The target is the protein component of ribonuclease P from Francisellaceae.

Target sequence: MVEKLSETEELKVEQSLLHNFCLTKQNILDKSEIQQAFDSVENKLSTLHFTFLLAKRNIKDPGLCVILTKKNIKKATKRNLCRRIIKESFRLHKDLLDHKSLIVLSKKTAAQATKEELWQSITEFECFLKKLH

Starting binder: ESAADEYNRILEELDRAAEELFREGRRLSPEERRRAVRRFRRRLRELRRVIRELYRRGEVEIEFYGEGFEEIFMRAFLQ

Predicted starting complex, target first:
Amino acid sequence: MVEKLSETEELKVEQSLLHNFCLTKQNILDKSEIQQAFDSVENKLSTLHFTFLLAKRNIKDPGLCVILTKKNIKKATKRNLCRRIIKESFRLHKDLLDHKSLIVLSKKTAAQATKEELWQSITEFECFLKKLH
Amino acid sequence: ESAADEYNRILEELDRAAEELFREGRRLSPEERRRAVRRFRRRLRELRRVIRELYRRGEVEIEFYGEGFEEIFMRAFLQ
């Protein structure tokens, strides 16, 4: 019983310290990282179905944000397909995205796109990404 | 004009502003570049605002991957 209470108390302290570190880091980095992401976008690619924004990220591990509007893509299955294809491309090409934040925004044309047509936009992005390196 | 329609319009305006700023081979004077940067940044701010509105209304899905990215983006972007 005492050991279990000690482990629980130690875990709560560790989680509290981690939470406080994350909040402090988030407060400091939020202002700088957001301003950098939106104010210093390094590259943009617009395909038929998506807009891709590349911004600098302060850490090596890349970030991905996928933004899909329900009005542009009303079917949840289509939104899931878009996310899956974008995530796969991101995962396969992480080595080309060191220190990058990638923001992918849906366009209206994605709603009627087949899986093959969506992959054409992703291939366009992959080619664009390789040209940058 | 709905928030969703505004989102689509802002994306088109962002494309135009990006053509002015990022087009390969284009040479801009310092003043021309400064104006192009201001227009592009203005469209990004407008895009942020309309995405925030869509999110509050449940009209957009936003998904994140990467260490700490979701927490930083969501708190600063959607507060």

All structures and effects on binding described here come from evaluating computer models of the interface, not from experiment.

## Candidate 1

Replacing the binder's leucine 14 with histidine, valine 60 with histidine and tyrosine 65 with leucine makes predicted binding far weaker. In the parent, here the starting design, Leu14 rests against target Lys44 and Val60 against Leu68 and Thr69. Tyr65 pairs its backbone with target Leu64 and hydrogen-bonds to Lys87. The candidate has no reliably modelled placement, so the loss cannot be traced to any one replacement.

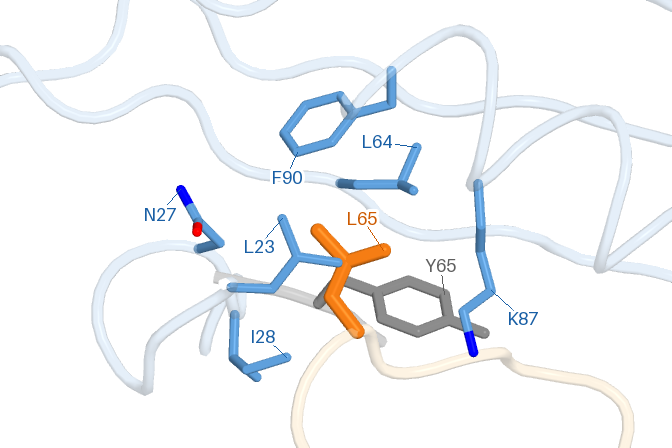
Tyrosine 65 to leucine near target Leu64, Lys87 and Phe90, with the old side chain gray, the new one orange and target residues blue. These views use one predicted model apiece and draw its polar contacts as dashes; the text goes by what most predictions agree on, which may be fewer bonds.

## Candidate 2

With glutamate 67 changed to asparagine, the design ranks about level with the parent. This loop residue keeps its backbone hydrogen bond to target Arg57 and loses the one to Asp61. Its negative charge appears dispensable, as does the bond from binder Tyr65 to target Lys87, which also goes.

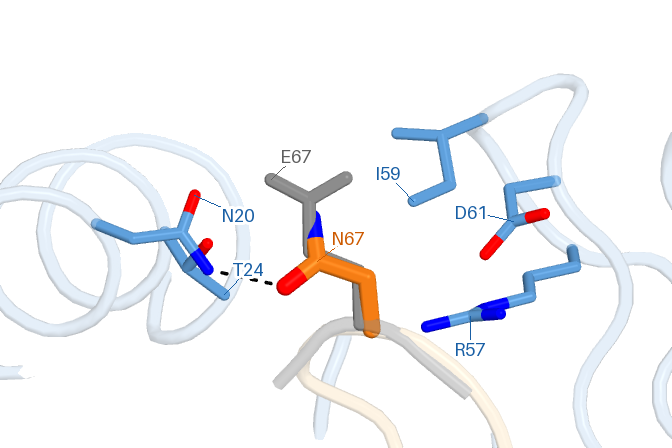
Glutamate 67 to asparagine beside target Arg57, Ile59 and Asp61.

## Candidate 3

Asparagine 8 to glutamine, leucine 14 to asparagine and glutamate 71 to serine together rank far worse. In the first helix, the longer Gln8 gives up a hydrogen bond to target Asn72 for one to the Lys108 backbone, while Asn14 swaps nonpolar contact with target Lys44 for hydrogen bonding. Position 71 has no stable partner either way. The new polar contacts may not repay the cost of shedding water, though no replacement is isolated.

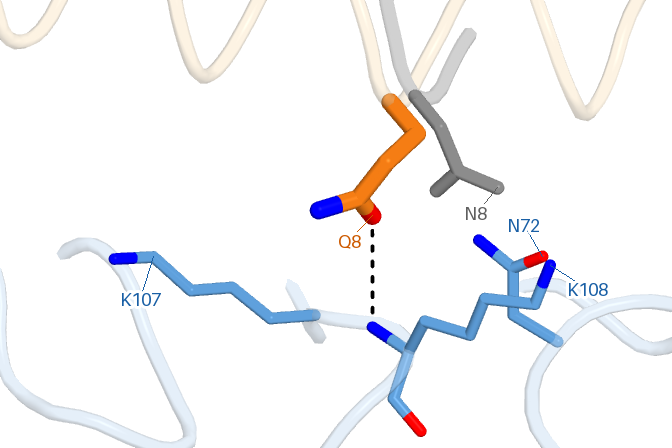
Asparagine 8 to glutamine with target Asn72, Lys107 and Lys108.

## Candidate 4

Changing arginine 75 to phenylalanine leaves predicted binding essentially unchanged. The arginine, in the third helix, only grazes target Leu23, and the ring finds no lasting partner, so its hydrophobic surface probably goes unused.

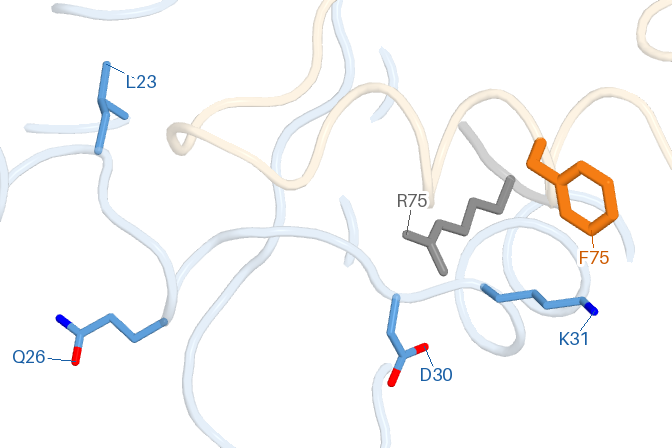
Arginine 75 to phenylalanine near target Leu23, Gln26, Asp30 and Lys31.

## Candidate 5

Alanine 18 to glycine ranks better. Without the methyl group, this first-helix position has only a faint contact with target Lys44, and binder Leu14 leaves that lysine too. In exchange, binder Leu11 meets target Leu105, Asp15 settles against Ser46, and Phe22 reaches Asn43. Glycine usually destabilizes a helix, but the extra room may let this one sit more snugly on the target. This candidate becomes the parent.

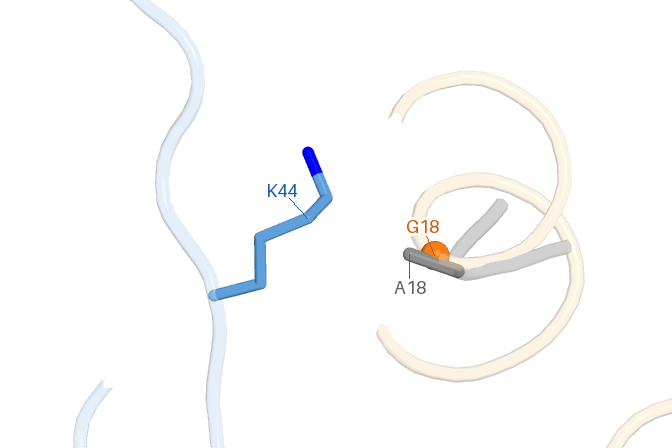
Alanine 18 to glycine opposite target Lys44.

## Candidate 6

Combining arginine 48 to tyrosine, glutamate 61 to aspartate and glutamate 71 to glutamine makes no real difference to the ranking. Tyr48, in the second helix, loses a hydrogen bond to target Gln35 but adds contact with Ile34. Asp61 preserves the salt bridges to target Arg79 and Arg83, and Gln71 stays unengaged. The binder shifts, losing backbone pairing with target Val66 and Leu64 while its Ile51 gains Phe38, so gains and losses may cancel.

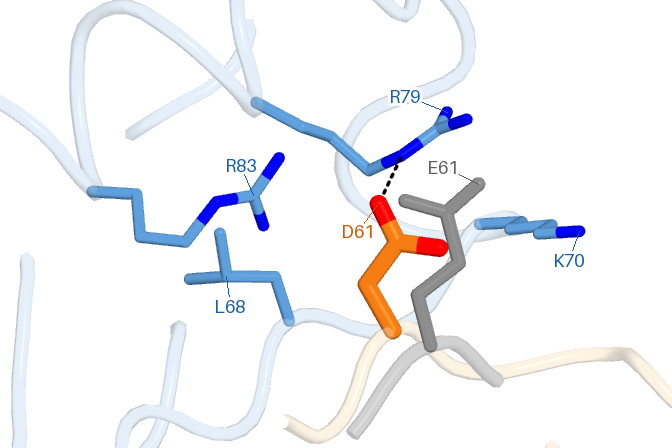
Glutamate 61 to aspartate with target Lys70, Arg79 and Arg83, the old binder superposed on the new pose.

## Candidate 7

Predicted binding is far weaker after asparagine 8 to serine, valine 60 to histidine and tyrosine 65 to tryptophan. Ser8 retains the contacts with target Asn72 and Lys108. His60 loses the valine's contact with target Thr69, and the nearby backbone bond from binder Gly58 to target Lys70 disappears. Trp65 spreads toward target Leu23 and Ile28 but no longer pairs with the Leu64 backbone. Loosening both ends of the binder's strand is a plausible cause.

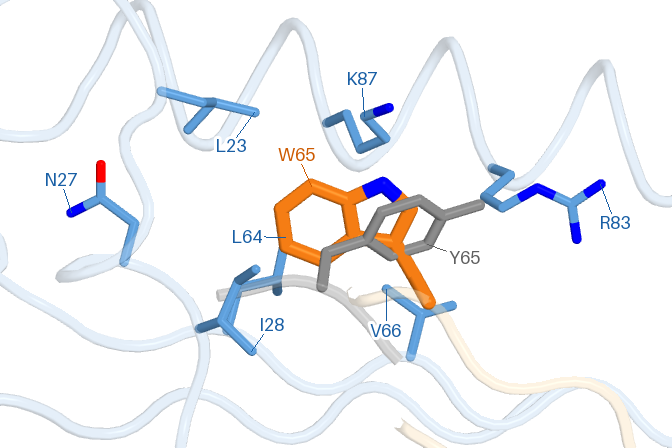
Tyrosine 65 to tryptophan among target Leu23, Ile28, Leu64 and Lys87, the old binder superposed on the new pose.

## Candidate 8

A design carrying leucine 54 to glutamine, phenylalanine 73 to isoleucine and arginine 75 to phenylalanine ranks much like the parent. Position 54 still just brushes target Thr69. Ile73 trades target Cys65 for Phe38, remaining in nonpolar company. Phe75 now lies against target Cys22, Gln26 and Ile34, but this added contact brings the set no net benefit.

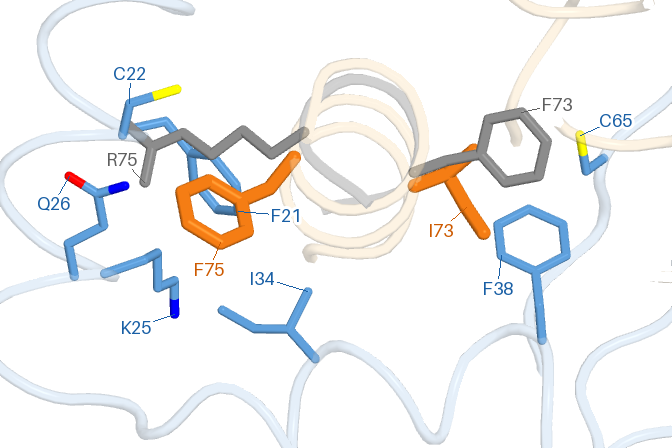
Phenylalanine 73 to isoleucine and arginine 75 to phenylalanine near target Cys22, Gln26, Ile34, Phe38 and Cys65.

## Candidate 9

Arginine 75 to glutamate has no appreciable effect on predicted binding. A glancing contact with target Ile34 becomes an equally marginal one with Leu29. Since positive, negative and aromatic side chains all rank alike here, the position seems to contribute little.

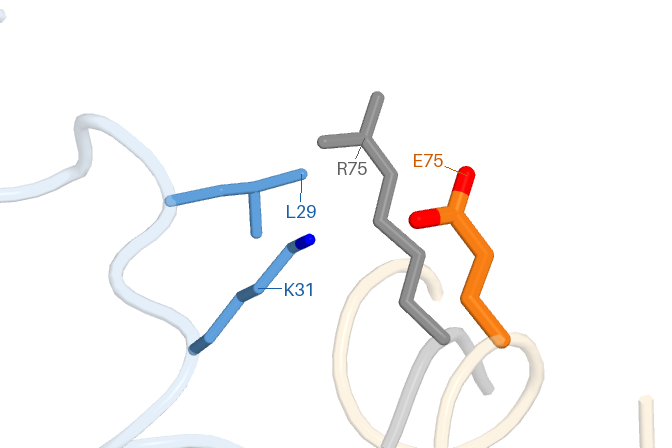
Arginine 75 to glutamate near target Leu29 and Lys31.

## Candidate 10

The ranking holds steady when glutamate 46 becomes glutamine. Neither side chain makes a persistent contact from this spot in the second helix, which probably explains why the charge can go.

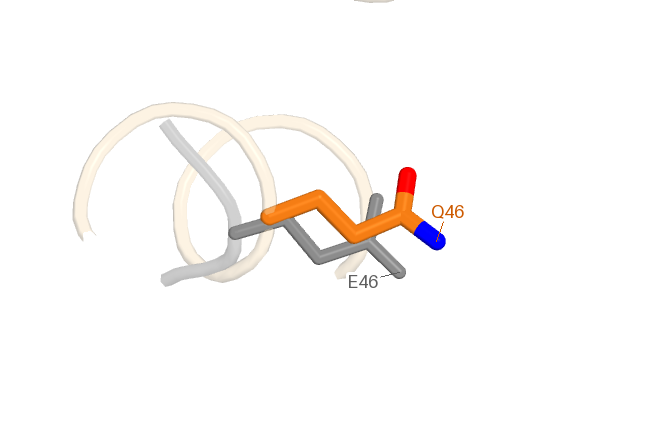
Glutamate 46 to glutamine, with no target residue close enough to draw.

## Candidate 11

Glutamate 24 to glutamine, glycine 25 to alanine and isoleucine 62 to methionine jointly give stronger predicted binding. Positions 24 and 25 stay clear of the target. On the strand, Ile62 sat against target Ile67, whereas Met62 lightly skims Cys65, Val66 and Ile67. Binder Phe69 gains contact with target Arg57, and Phe73 with Ala37. Alanine may steady the first helix, and flexible methionine may help the third helix settle, but their contributions cannot be separated. All three replacements pass into the new parent.

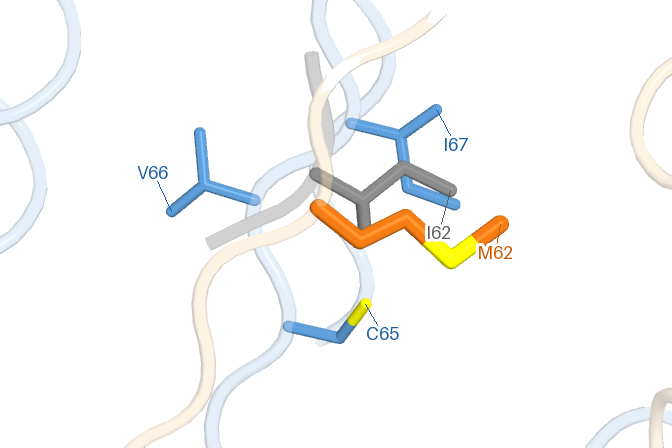
Isoleucine 62 to methionine along target Cys65, Val66 and Ile67.

## Candidate 12

The combination of tyrosine 7 to valine, tyrosine 65 to threonine and alanine 76 to methionine ranks far worse. Val7 loses the tyrosine's contact with target Thr69 and its hydrogen bond to the Ser106 backbone. The binder shifts, with Thr65 leaving target Leu64 and Lys87 for Ile28 and Leu29. Met76 loses the alanine's fit against target Ile34 and Gln35. With separate footholds disturbed together, any of the replacements could be responsible.

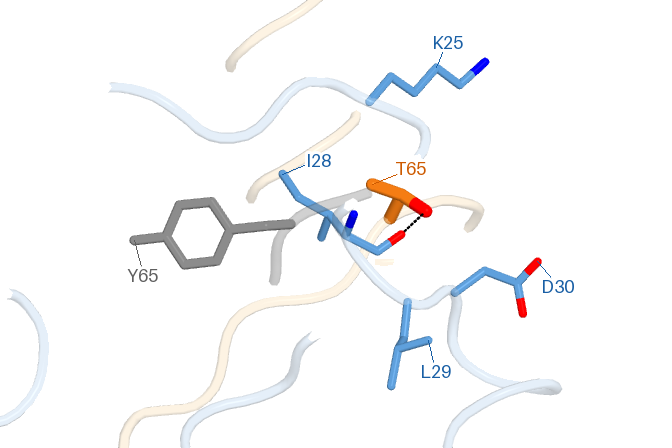
Tyrosine 65 to threonine near target Lys25, Ile28 and Leu29, the old binder superposed on the new pose.

## Candidate 13

Phenylalanine 64 to serine weakens predicted binding. This strand position still touches target Cys65, but binder Glu67 loses its backbone bond to target Asp61, and Phe73 loses Ala37. The large ring probably supports the neighbouring loop and third helix in a way a small polar group cannot.

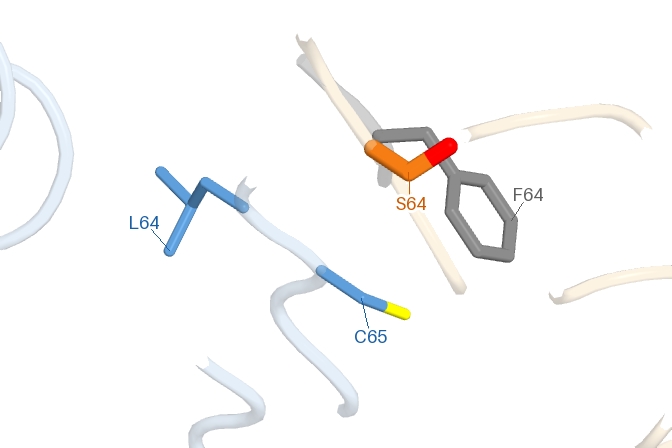
Phenylalanine 64 to serine beside target Leu64 and Cys65.

## Candidate 14

Alanine 4 to leucine, leucine 44 to asparagine and isoleucine 72 to proline leave the ranking about where it was. Leu4 adds target Thr69 to its contact with Lys71, and Asn44 exchanges target Val41 for Phe38. Pro72 leaves target Glu33 and scarcely reaches Gln36. Binder Glu59 gains a salt bridge to target Lys71, so modest gains may offset the lost nonpolar surface.

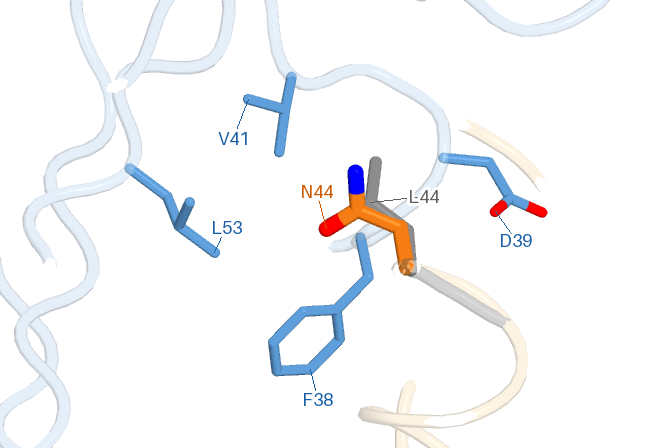
Leucine 44 to asparagine near target Phe38, Val41 and Leu53, the old binder superposed on the new pose.

## Candidate 15

With glycine 18 to alanine, alanine 25 to glycine and methionine 62 to isoleucine, predicted binding becomes far weaker. Ala18 again presses on target Lys44 and Ile62 on Ile67, while position 25 remains out of contact. Binder Asp15 loses its close fit to target Ser46, Phe69 loses Arg57, and Phe73 loses Ala37. This is the starting sequence apart from Gln24, which suggests that the glutamine alone does not explain the earlier progress.

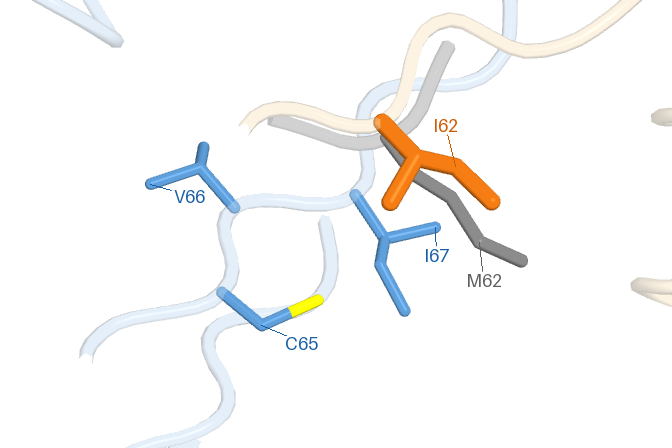
Methionine 62 to isoleucine along target Cys65, Val66 and Ile67.

## Candidate 16

Leucine 11 to methionine, glutamate 70 to isoleucine and methionine 74 to leucine produce a design that ranks worse. Met11 keeps target Leu105 but loses Thr51, and positions 70 and 74 have no stable partners before or after. The binder shifts, and its Glu63 loses backbone pairing with target Val66, though it gains a salt bridge to Lys87. The poorer strand pairing may matter more, but which replacement causes it is unclear.

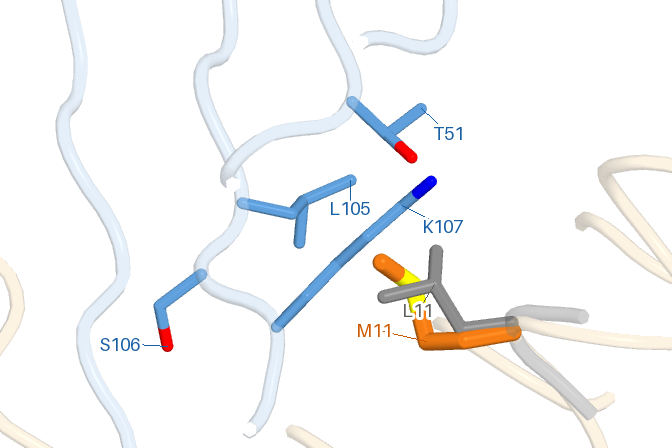
Leucine 11 to methionine with target Thr51, Leu105 and Ser106.

## What the predictions favor

Candidate 11 is the best overall, ranking far better than the start with a confidently modelled interface. It carries alanine 18 to glycine, glutamate 24 to glutamine, glycine 25 to alanine and isoleucine 62 to methionine.

Final binder: ESAADEYNRILEELDRAGEELFRQARRLSPEERRRAVRRFRRRLRELRRVIRELYRRGEVEMEFYGEGFEEIFMRAFLQ

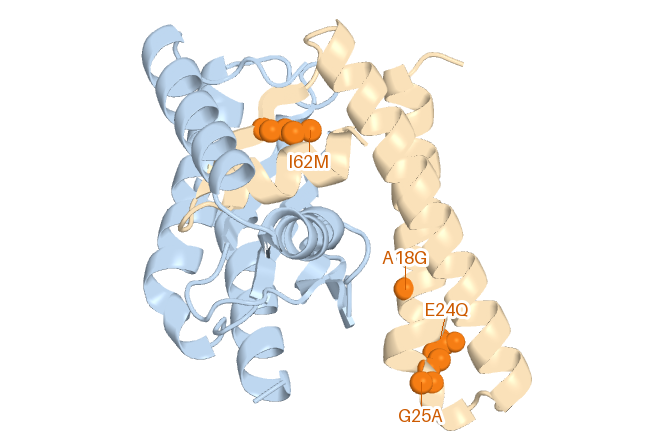
The final complex, with the target pale blue, the binder pale orange and side chains that differ from the start as orange spheres.

The predictions favor a binder strand whose backbone, at positions 59, 61, 63 and 65, pairs with target Lys70, Leu68, Val66 and Leu64. Acidic side chains at 61 and 63 complement target Arg79 and Arg83, and position 64 prefers bulky phenylalanine to serine. Binder Phe69, Phe73 and Phe77 cover the largely nonpolar surface around target Cys65, Ile103 and Phe38.

In the binder's first helix, the models favor glycine at 18, facing target Lys44. They also retain Tyr7 bonded to the target's Ser106 backbone, Leu11 against Thr51 and Leu105, and Asp15 bridging Lys44 and Lys107. Met62 and Ala25 are favored as part of a set, while binder positions 46, 67 and 75 tolerate the replacements tried.

The predictions argue against disturbing the strand pairing or adding bulk at 18. Replacing binder Tyr7, Asn8, Leu14, Val60 or Tyr65 also looks risky: every candidate that does so ranks far worse, although none changes these residues singly.